The surface this binder covers on 5-hydroxyisourate hydrolase is a patch of strands and their adjoining loops. One part is polar, with several histidines and an arginine, while the other offers leucine, valine, proline and exposed backbone.

The target sequence: MTDGFLTTHVLDTARGVPAAGMRVELFRLEGEGRTLVRSVQTNSDGRTDEPLVPKGELERGRYELLFSVGEYFGGSGTSDEPPFLDTVPIRFGISEPDSHYHVPLLASPYSYSTYRGS

The starting minibinder, 70 residues long: MRIFRYHVEAEVGGVRLDEPIEVRLKQDYLPFDDAILYMIRYFRERGIDSEEVFRHPVRIEGEIVREVEQ

Structure prediction before any mutation:
Amino acid sequence: MTDGFLTTHVLDTARGVPAAGMRVELFRLEGEGRTLVRSVQTNSDGRTDEPLVPKGELERGRYELLFSVGEYFGGSGTSDEPPFLDTVPIRFGISEPDSHYHVPLLASPYSYSTYRGS
Amino acid sequence: MRIFRYHVEAEVGGVRLDEPIEVRLKQDYLPFDDAILYMIRYFRERGIDSEEVFRHPVRIEGEIVREVEQ
């Protein structure tokens, strides 16, 4: 029935590369709770191999993408605990389930940005 | 596989980017993200960090040029 789908893309702006291997979780928000819809790791292009929500499955509602930025940038040589950016939640609404929603993240260890890319 | 063409304009720290870019991807929607990645790399190679780039306006236009096999 619905023609829309949900995708993401993560760029590592500190290094100027796609953020490969970052854990991304999608939740549907319901009242004060949330339900996990999908959990993936970004591929070598900083994308997901399949849409987070494929065509025919997108529903009107409130959603949260949770990006494990601190885990991604966590590395050798740093002793920061906790990291400045640990997880980055992006909450957004889907009002048109027939539309494509693209919700990317531009991330560095100390800043992030998002926008609707579709 | 599709070919996407972008035109990216930005000027930061006396460095100007104003050029067409072609990208080949296996998707059917227009991803400005790849143009942003190119821009970030362009300025980093010229000594300008992404944080400084994002403090300035940028213009990105894109189109799907054609499909290619494989």

The binder's first helix supplies much of the interface. Its D33 and D34 face the polar part, I36, L37 and I40 lie against the other, and R41 and R44 hydrogen-bond to target backbone. The preceding loop and the second helix add further contacts.

Each design modifies the template, meaning the best design so far. All structures and binding effects here are computed predictions, not measurements.

## Design 1: R41→D

R41→D is classed as reducing predicted affinity. The arginine donates a hydrogen bond to the backbone of target G16, which aspartate cannot do. The variant has no reliable bound structure, so the lost bond and the new negative charge are both possible causes.

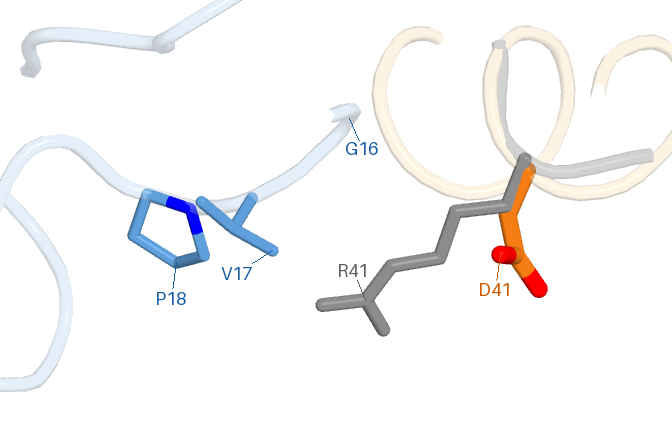
R41→D beside target G16, V17 and P18, with the old side chain gray, the new one orange and target residues blue. Throughout, dashed lines are the polar contacts of just the one model drawn; only those that persist from model to model count as bonds in the text.

## Design 2: L25→R

Predicted binding by the L25→R variant resembles that of the template, which stays unchanged. On the binder's second strand, leucine only grazes target R47. Arginine forms a salt bridge with target D45 but also brings positive charge near R47, and the two effects may cancel.

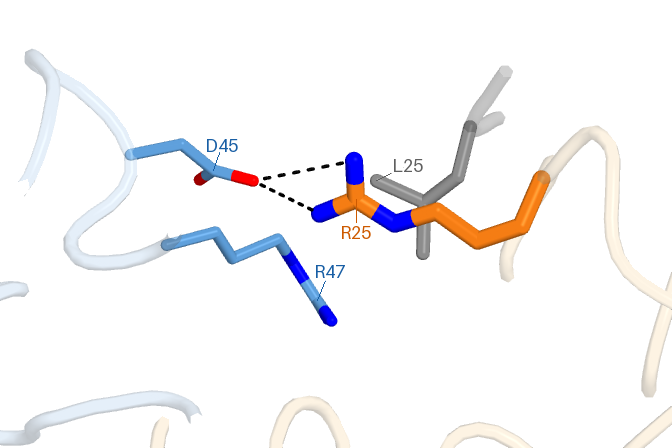
L25→R with target D45 and R47.

## Design 3: R41→F

The computed effect of R41→F is essentially null, and it is not kept. Phenylalanine gives up the hydrogen bond and just brushes target G16. That bond therefore looks dispensable, suggesting that aspartate's trouble here comes from its charge or short, polar side chain.

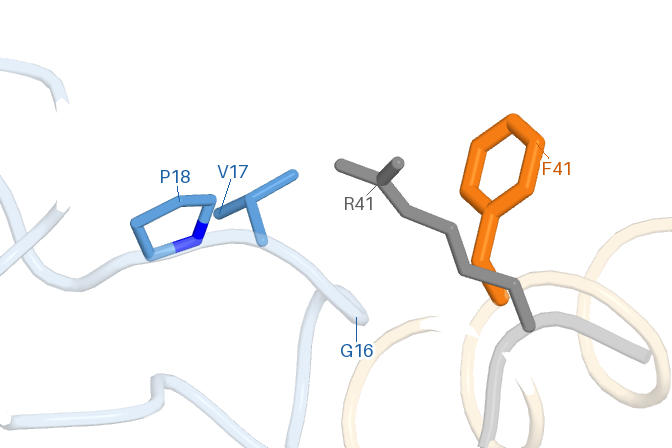
R41→F with target G16, V17 and P18.

## Design 4: D34→Y/R41→I

The D34→Y/R41→I variant is predicted to associate less readily than the template, and its placement on the target is uncertain. It removes the side chains that form a salt bridge with target R47 and a hydrogen bond with target G16. Since position 41 tolerates phenylalanine, the salt bridge is the likelier loss to matter, though neither substitution is tested alone.

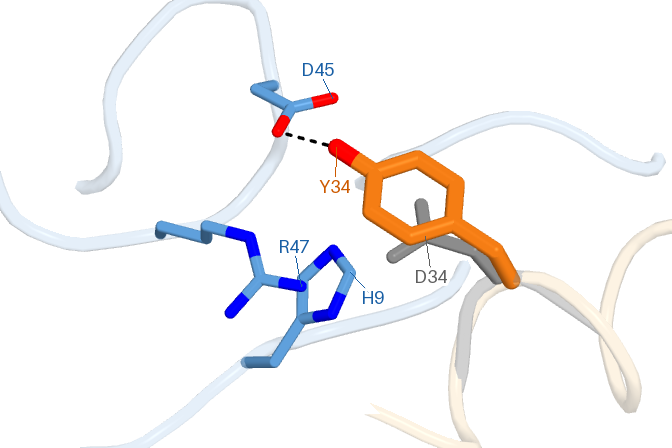
D34→Y with target H9, D45 and R47.

## Design 5: Y29→H/R41→D/Y42→F

Y29→H/R41→D/Y42→F appears to impair modelled binding. In the template, the loop residue Y29 rests against target F5, H100 and H102, while Y42 makes no consistent contact. No dependable complex emerges for the variant. R41→D is already unfavorable alone, so this says little about the other substitutions.

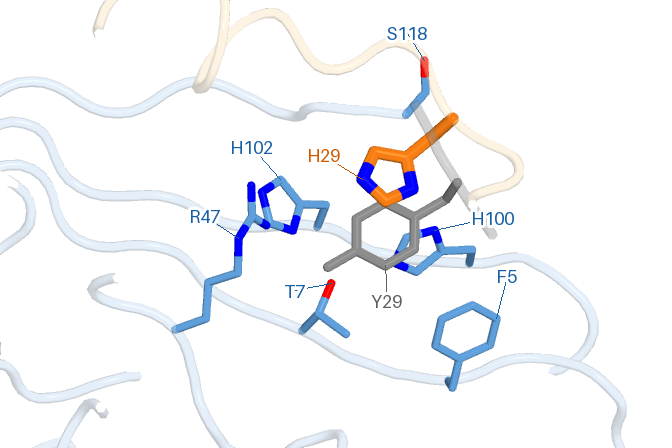
Y29→H with target residues including F5, H100 and H102.

## Design 6: R24→K

Against the template, R24→K is about equivalent in predicted binding and is not kept. Neither side chain holds a contact with the target from this second-strand position, and both are positively charged.

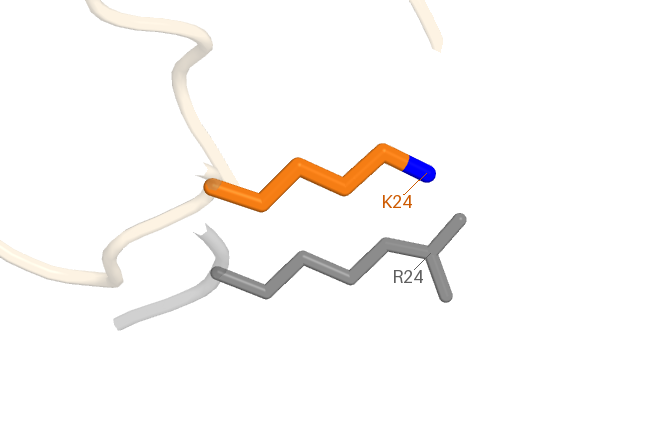
R24→K, with no target residue near enough to draw.

## Design 7: L37→Y

The prediction classifies L37→Y as affinity-reducing. Leucine nestles against target L11, G16, V17 and P18, a largely nonpolar patch. Tyrosine may be too bulky for it, although there is no trustworthy bound structure to confirm this.

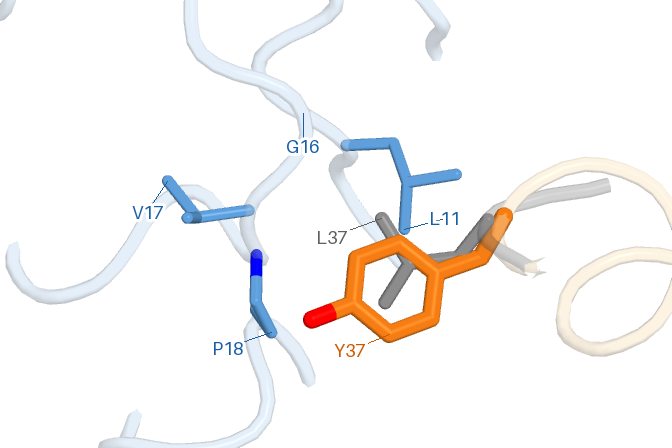
L37→Y with target L11, G16, V17 and P18.

## Design 8: R44→L

Predicted binding by the R44→L variant surpasses that of the template, so it becomes the new template. Arginine hydrogen-bonds to the backbone of target A14 and lies against target R15. Leucine loses the bond but keeps the packing. A plausible benefit is that it covers the hydrocarbon stem of R15 without putting another positive charge beside it.

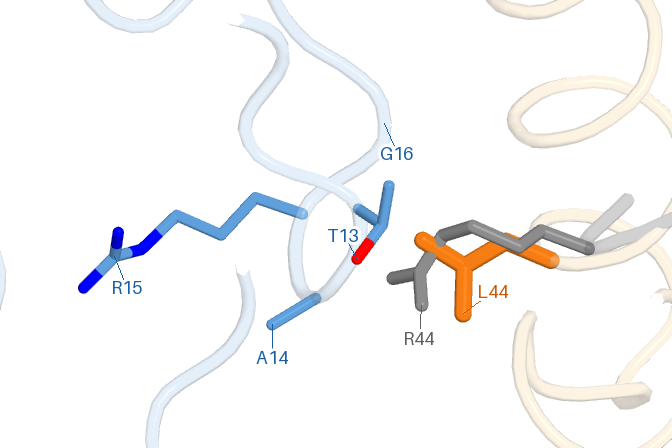
R44→L with target T13, A14, R15 and G16.

## Design 9: L37→F

The computed effect of L37→F is unfavorable. Phenylalanine touches the same target residues as leucine, and binder S50 even gains a hydrogen bond to target T13, so the contacts do not explain the decline. Together with the tyrosine result, it suggests that aromatic rings fit this patch less well.

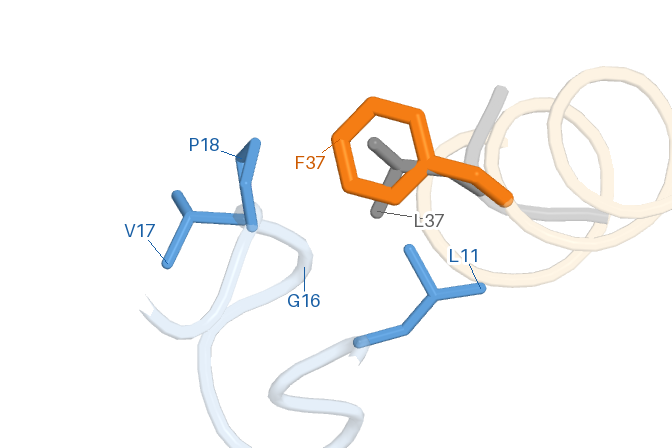
L37→F with target L11, G16, V17 and P18.

## Design 10: D33→R

The D33→R variant is predicted to associate far less readily than the template. Aspartate sits at the center of a hydrogen-bond network with target H9, H102 and Y115. Arginine is longer, oppositely charged and a donor where aspartate is an acceptor. It probably disrupts that network, though the variant cannot be placed with confidence.

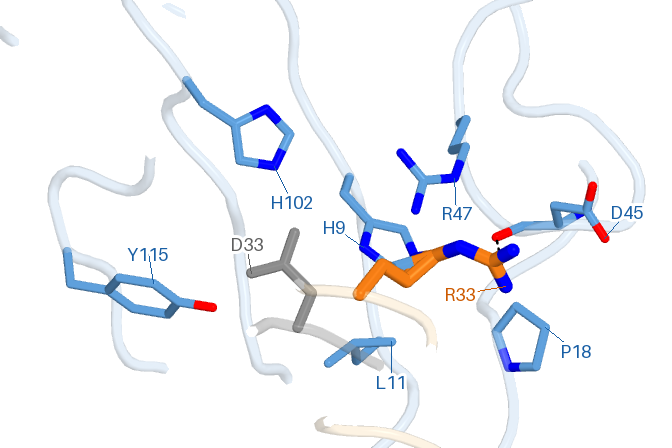
D33→R with target residues including H9, H102 and Y115.

## Design 11: I36→V

I36→V appears to have little effect on modelled binding, and isoleucine stays. Isoleucine contacts target L11 and Y115, whereas valine contacts L11 and L106, and binder F54 now reaches L106 too. The smaller branched side chain seems to trade one set of nonpolar contacts for a comparable one.

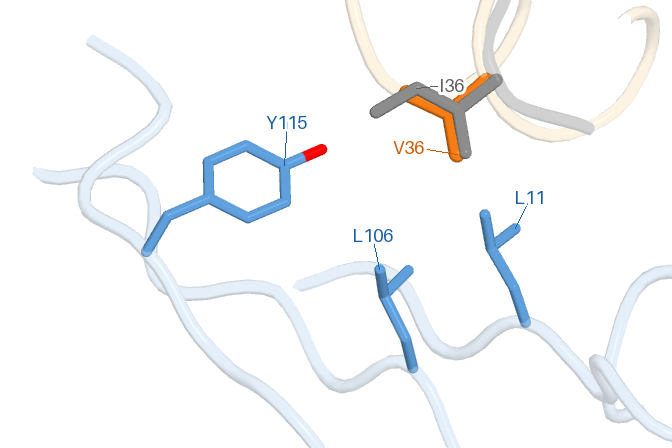
I36→V with target L11, L106 and Y115.

## Design 12: L44→W

Against the template, L44→W is predicted to bind more weakly. Leucine packs against target R15, but tryptophan only skims A14 and R15. Its large, rigid ring may be unable to settle against this loop.

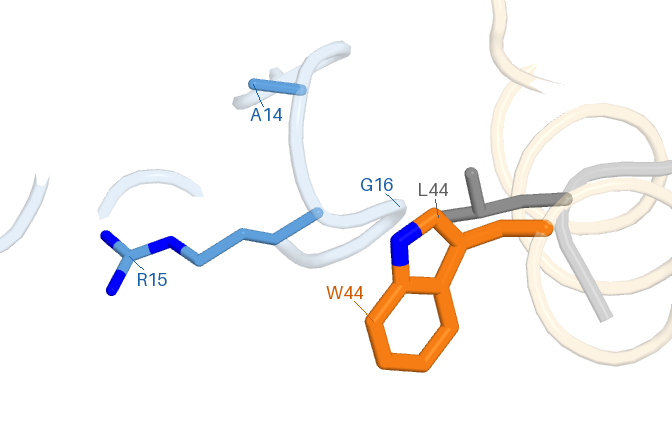
L44→W with target A14, R15 and G16.

## Design 13: L37→E/F54→Y

L37→E/F54→Y is classed as lowering predicted affinity, and yields no convincing bound arrangement. Glutamate would bring charge to the nonpolar patch around target L11 and V17. On the second helix, tyrosine adds a hydroxyl to a ring that lies against target T13. Burying the charge is a plausible cost, but the two effects cannot be separated.

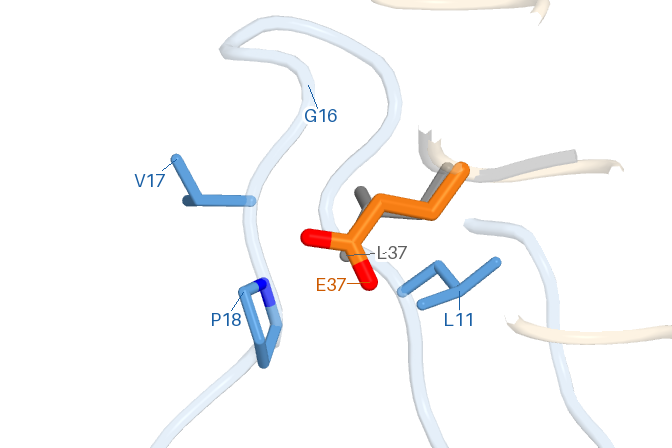
L37→E with target L11, G16, V17 and P18.

## Design 14: P31→D

Predicted binding by the P31→D variant far surpasses that of the template, and the substitution is carried forward with L44. Proline, in the loop before the first helix, hardly reaches target R47. Aspartate forms a salt bridge with it and packs against target H102. Elsewhere, binder Y29 gains contact with target T7, and binder F54 with target L106. The likely benefit is a second carboxylate, alongside binder D34, to complement R47.

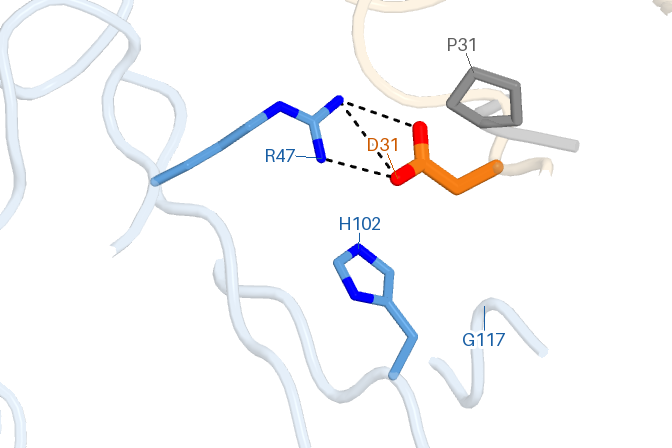
P31→D with target R47, H102 and G117.

## Design 15: L25→V/L30→H/L37→R

The computed effect of L25→V/L30→H/L37→R is strongly unfavorable. Valine loses a marginal contact with target R47, and histidine, like the leucine it replaces, only grazes target G117. Arginine keeps the contacts of L37 but brings charge onto that nonpolar patch.

Binder Q27 and R41 also lose their hydrogen bonds to target R47 and G16, although Q27 now packs against R47, and binder Y29 gains a bond to R47 and contact with target H102. Earlier results make position 37 the leading suspect, without proving it responsible.

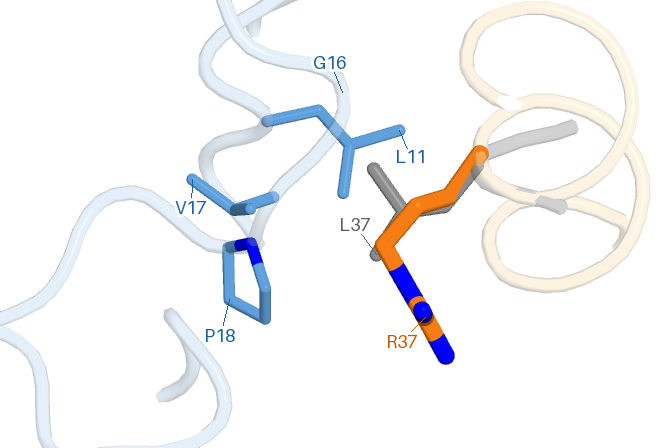
L37→R with target L11, G16, V17 and P18.

## Design 16: R2→Y/F54→L

R2→Y/F54→L appears to improve modelled binding, and both substitutions join the template. Position 2, on the first strand, has no lasting target contact before or after. At position 54, leucine keeps phenylalanine's contact with target L106 and drops the one with T13. These contacts offer no clear reason for the gain, and neither substitution can be credited alone.

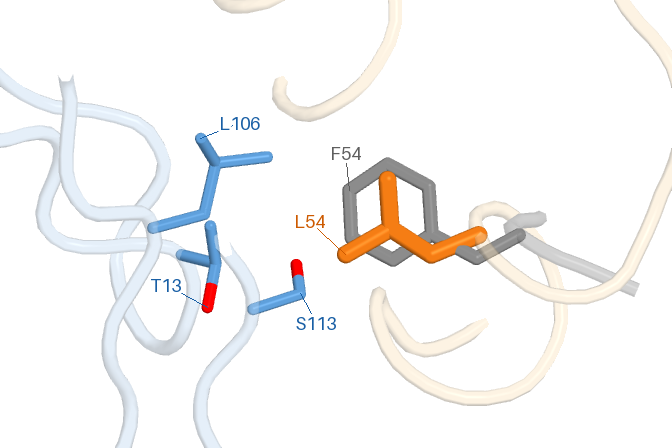
F54→L with target T13, L106 and S113.

## Design 17: L25→D/Y29→H

Against the template, L25→D/Y29→H comes out weaker in predicted binding. Where leucine brushes target R47, aspartate makes a salt bridge, but it also approaches the negative target D45, mirroring the conflict in design 2. Histidine keeps tyrosine's contacts with target F5 and H100 but loses T7. Repulsion, reduced packing or both could be responsible.

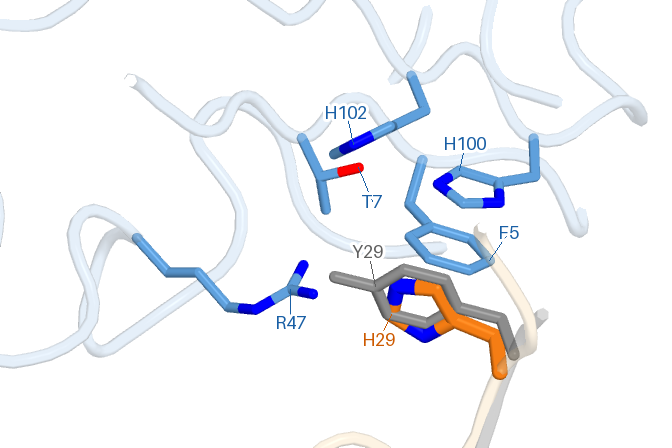
Y29→H with target residues including F5, T7 and H100.

## Design 18: L25→R/I64→F/E69→P

The prediction classifies L25→R/I64→F/E69→P as affinity-enhancing, and all three are kept. The contacts do not explain why. Arginine replaces a glancing contact with target R47 by a nearby like charge, and positions 64 and 69 never steadily touch the target. Binder Q27 trades its hydrogen bond to R47 for packing, and binder E51 loses one to target S111. L25→R alone is neutral on the starting template, so an indirect effect on the binder's shape is possible.

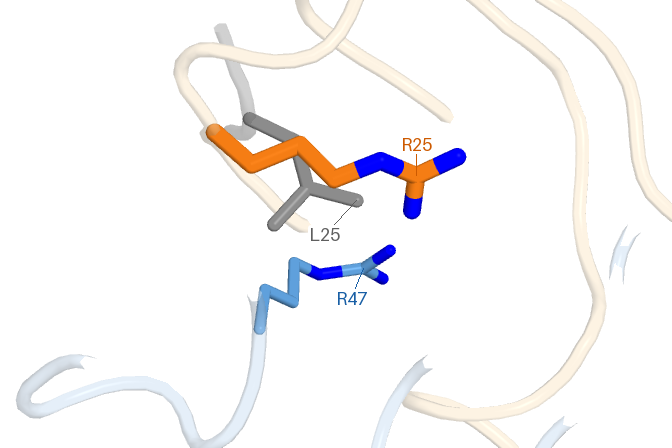
L25→R with target R47.

## The final design

Design 18 is the best overall, with a confidently modelled interface and far better predicted binding than the start. It carries R2→Y/L25→R/P31→D/R44→L/F54→L/I64→F/E69→P.

Its sequence: MYIFRYHVEAEVGGVRLDEPIEVRRKQDYLDFDDAILYMIRYFLERGIDSEEVLRHPVRIEGEFVREVPQ

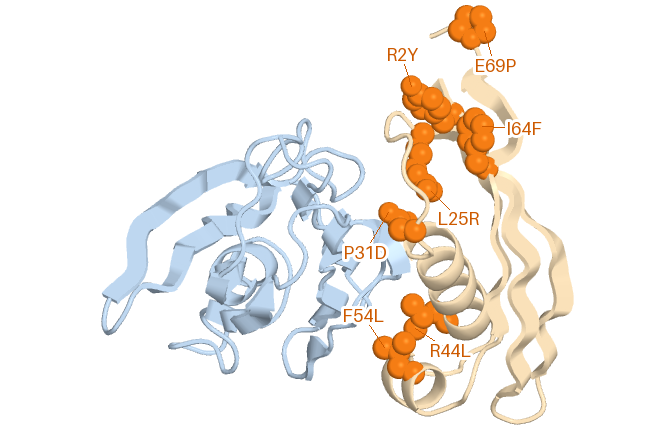
The final complex, with the target pale blue, the binder pale orange and side chains that differ from the start as orange spheres.

## What this target wants

On the polar part of the surface, the predictions favor short acidic side chains. Binder D33 hydrogen-bonds to target H9, H102 and Y115, while binder D31 and D34 both pair with target R47. Beside them, binder Y29 covers target F5, T7 and H100. The case for D33 and D31 comes from single substitutions, whereas that for D34 and Y29 rests on combined ones.

Across the rest, the predictions favor medium-sized aliphatic side chains: leucine at 37 against target L11, G16, V17 and P18, leucine at 44 against target R15, and isoleucine or valine at 36 against target L11. Leucine at 54 is compatible with target L106, though its own contribution is unresolved. The hydrogen bonds from binder positions 41 and 44 to target backbone seem expendable.

The predictions disfavor arginine at 33, aspartate at 41, tryptophan at 44, and aromatic rings or, less certainly, charges at 37. A charge of either sign at binder position 25 has no clear benefit of its own, probably because target D45 and R47 both lie within reach.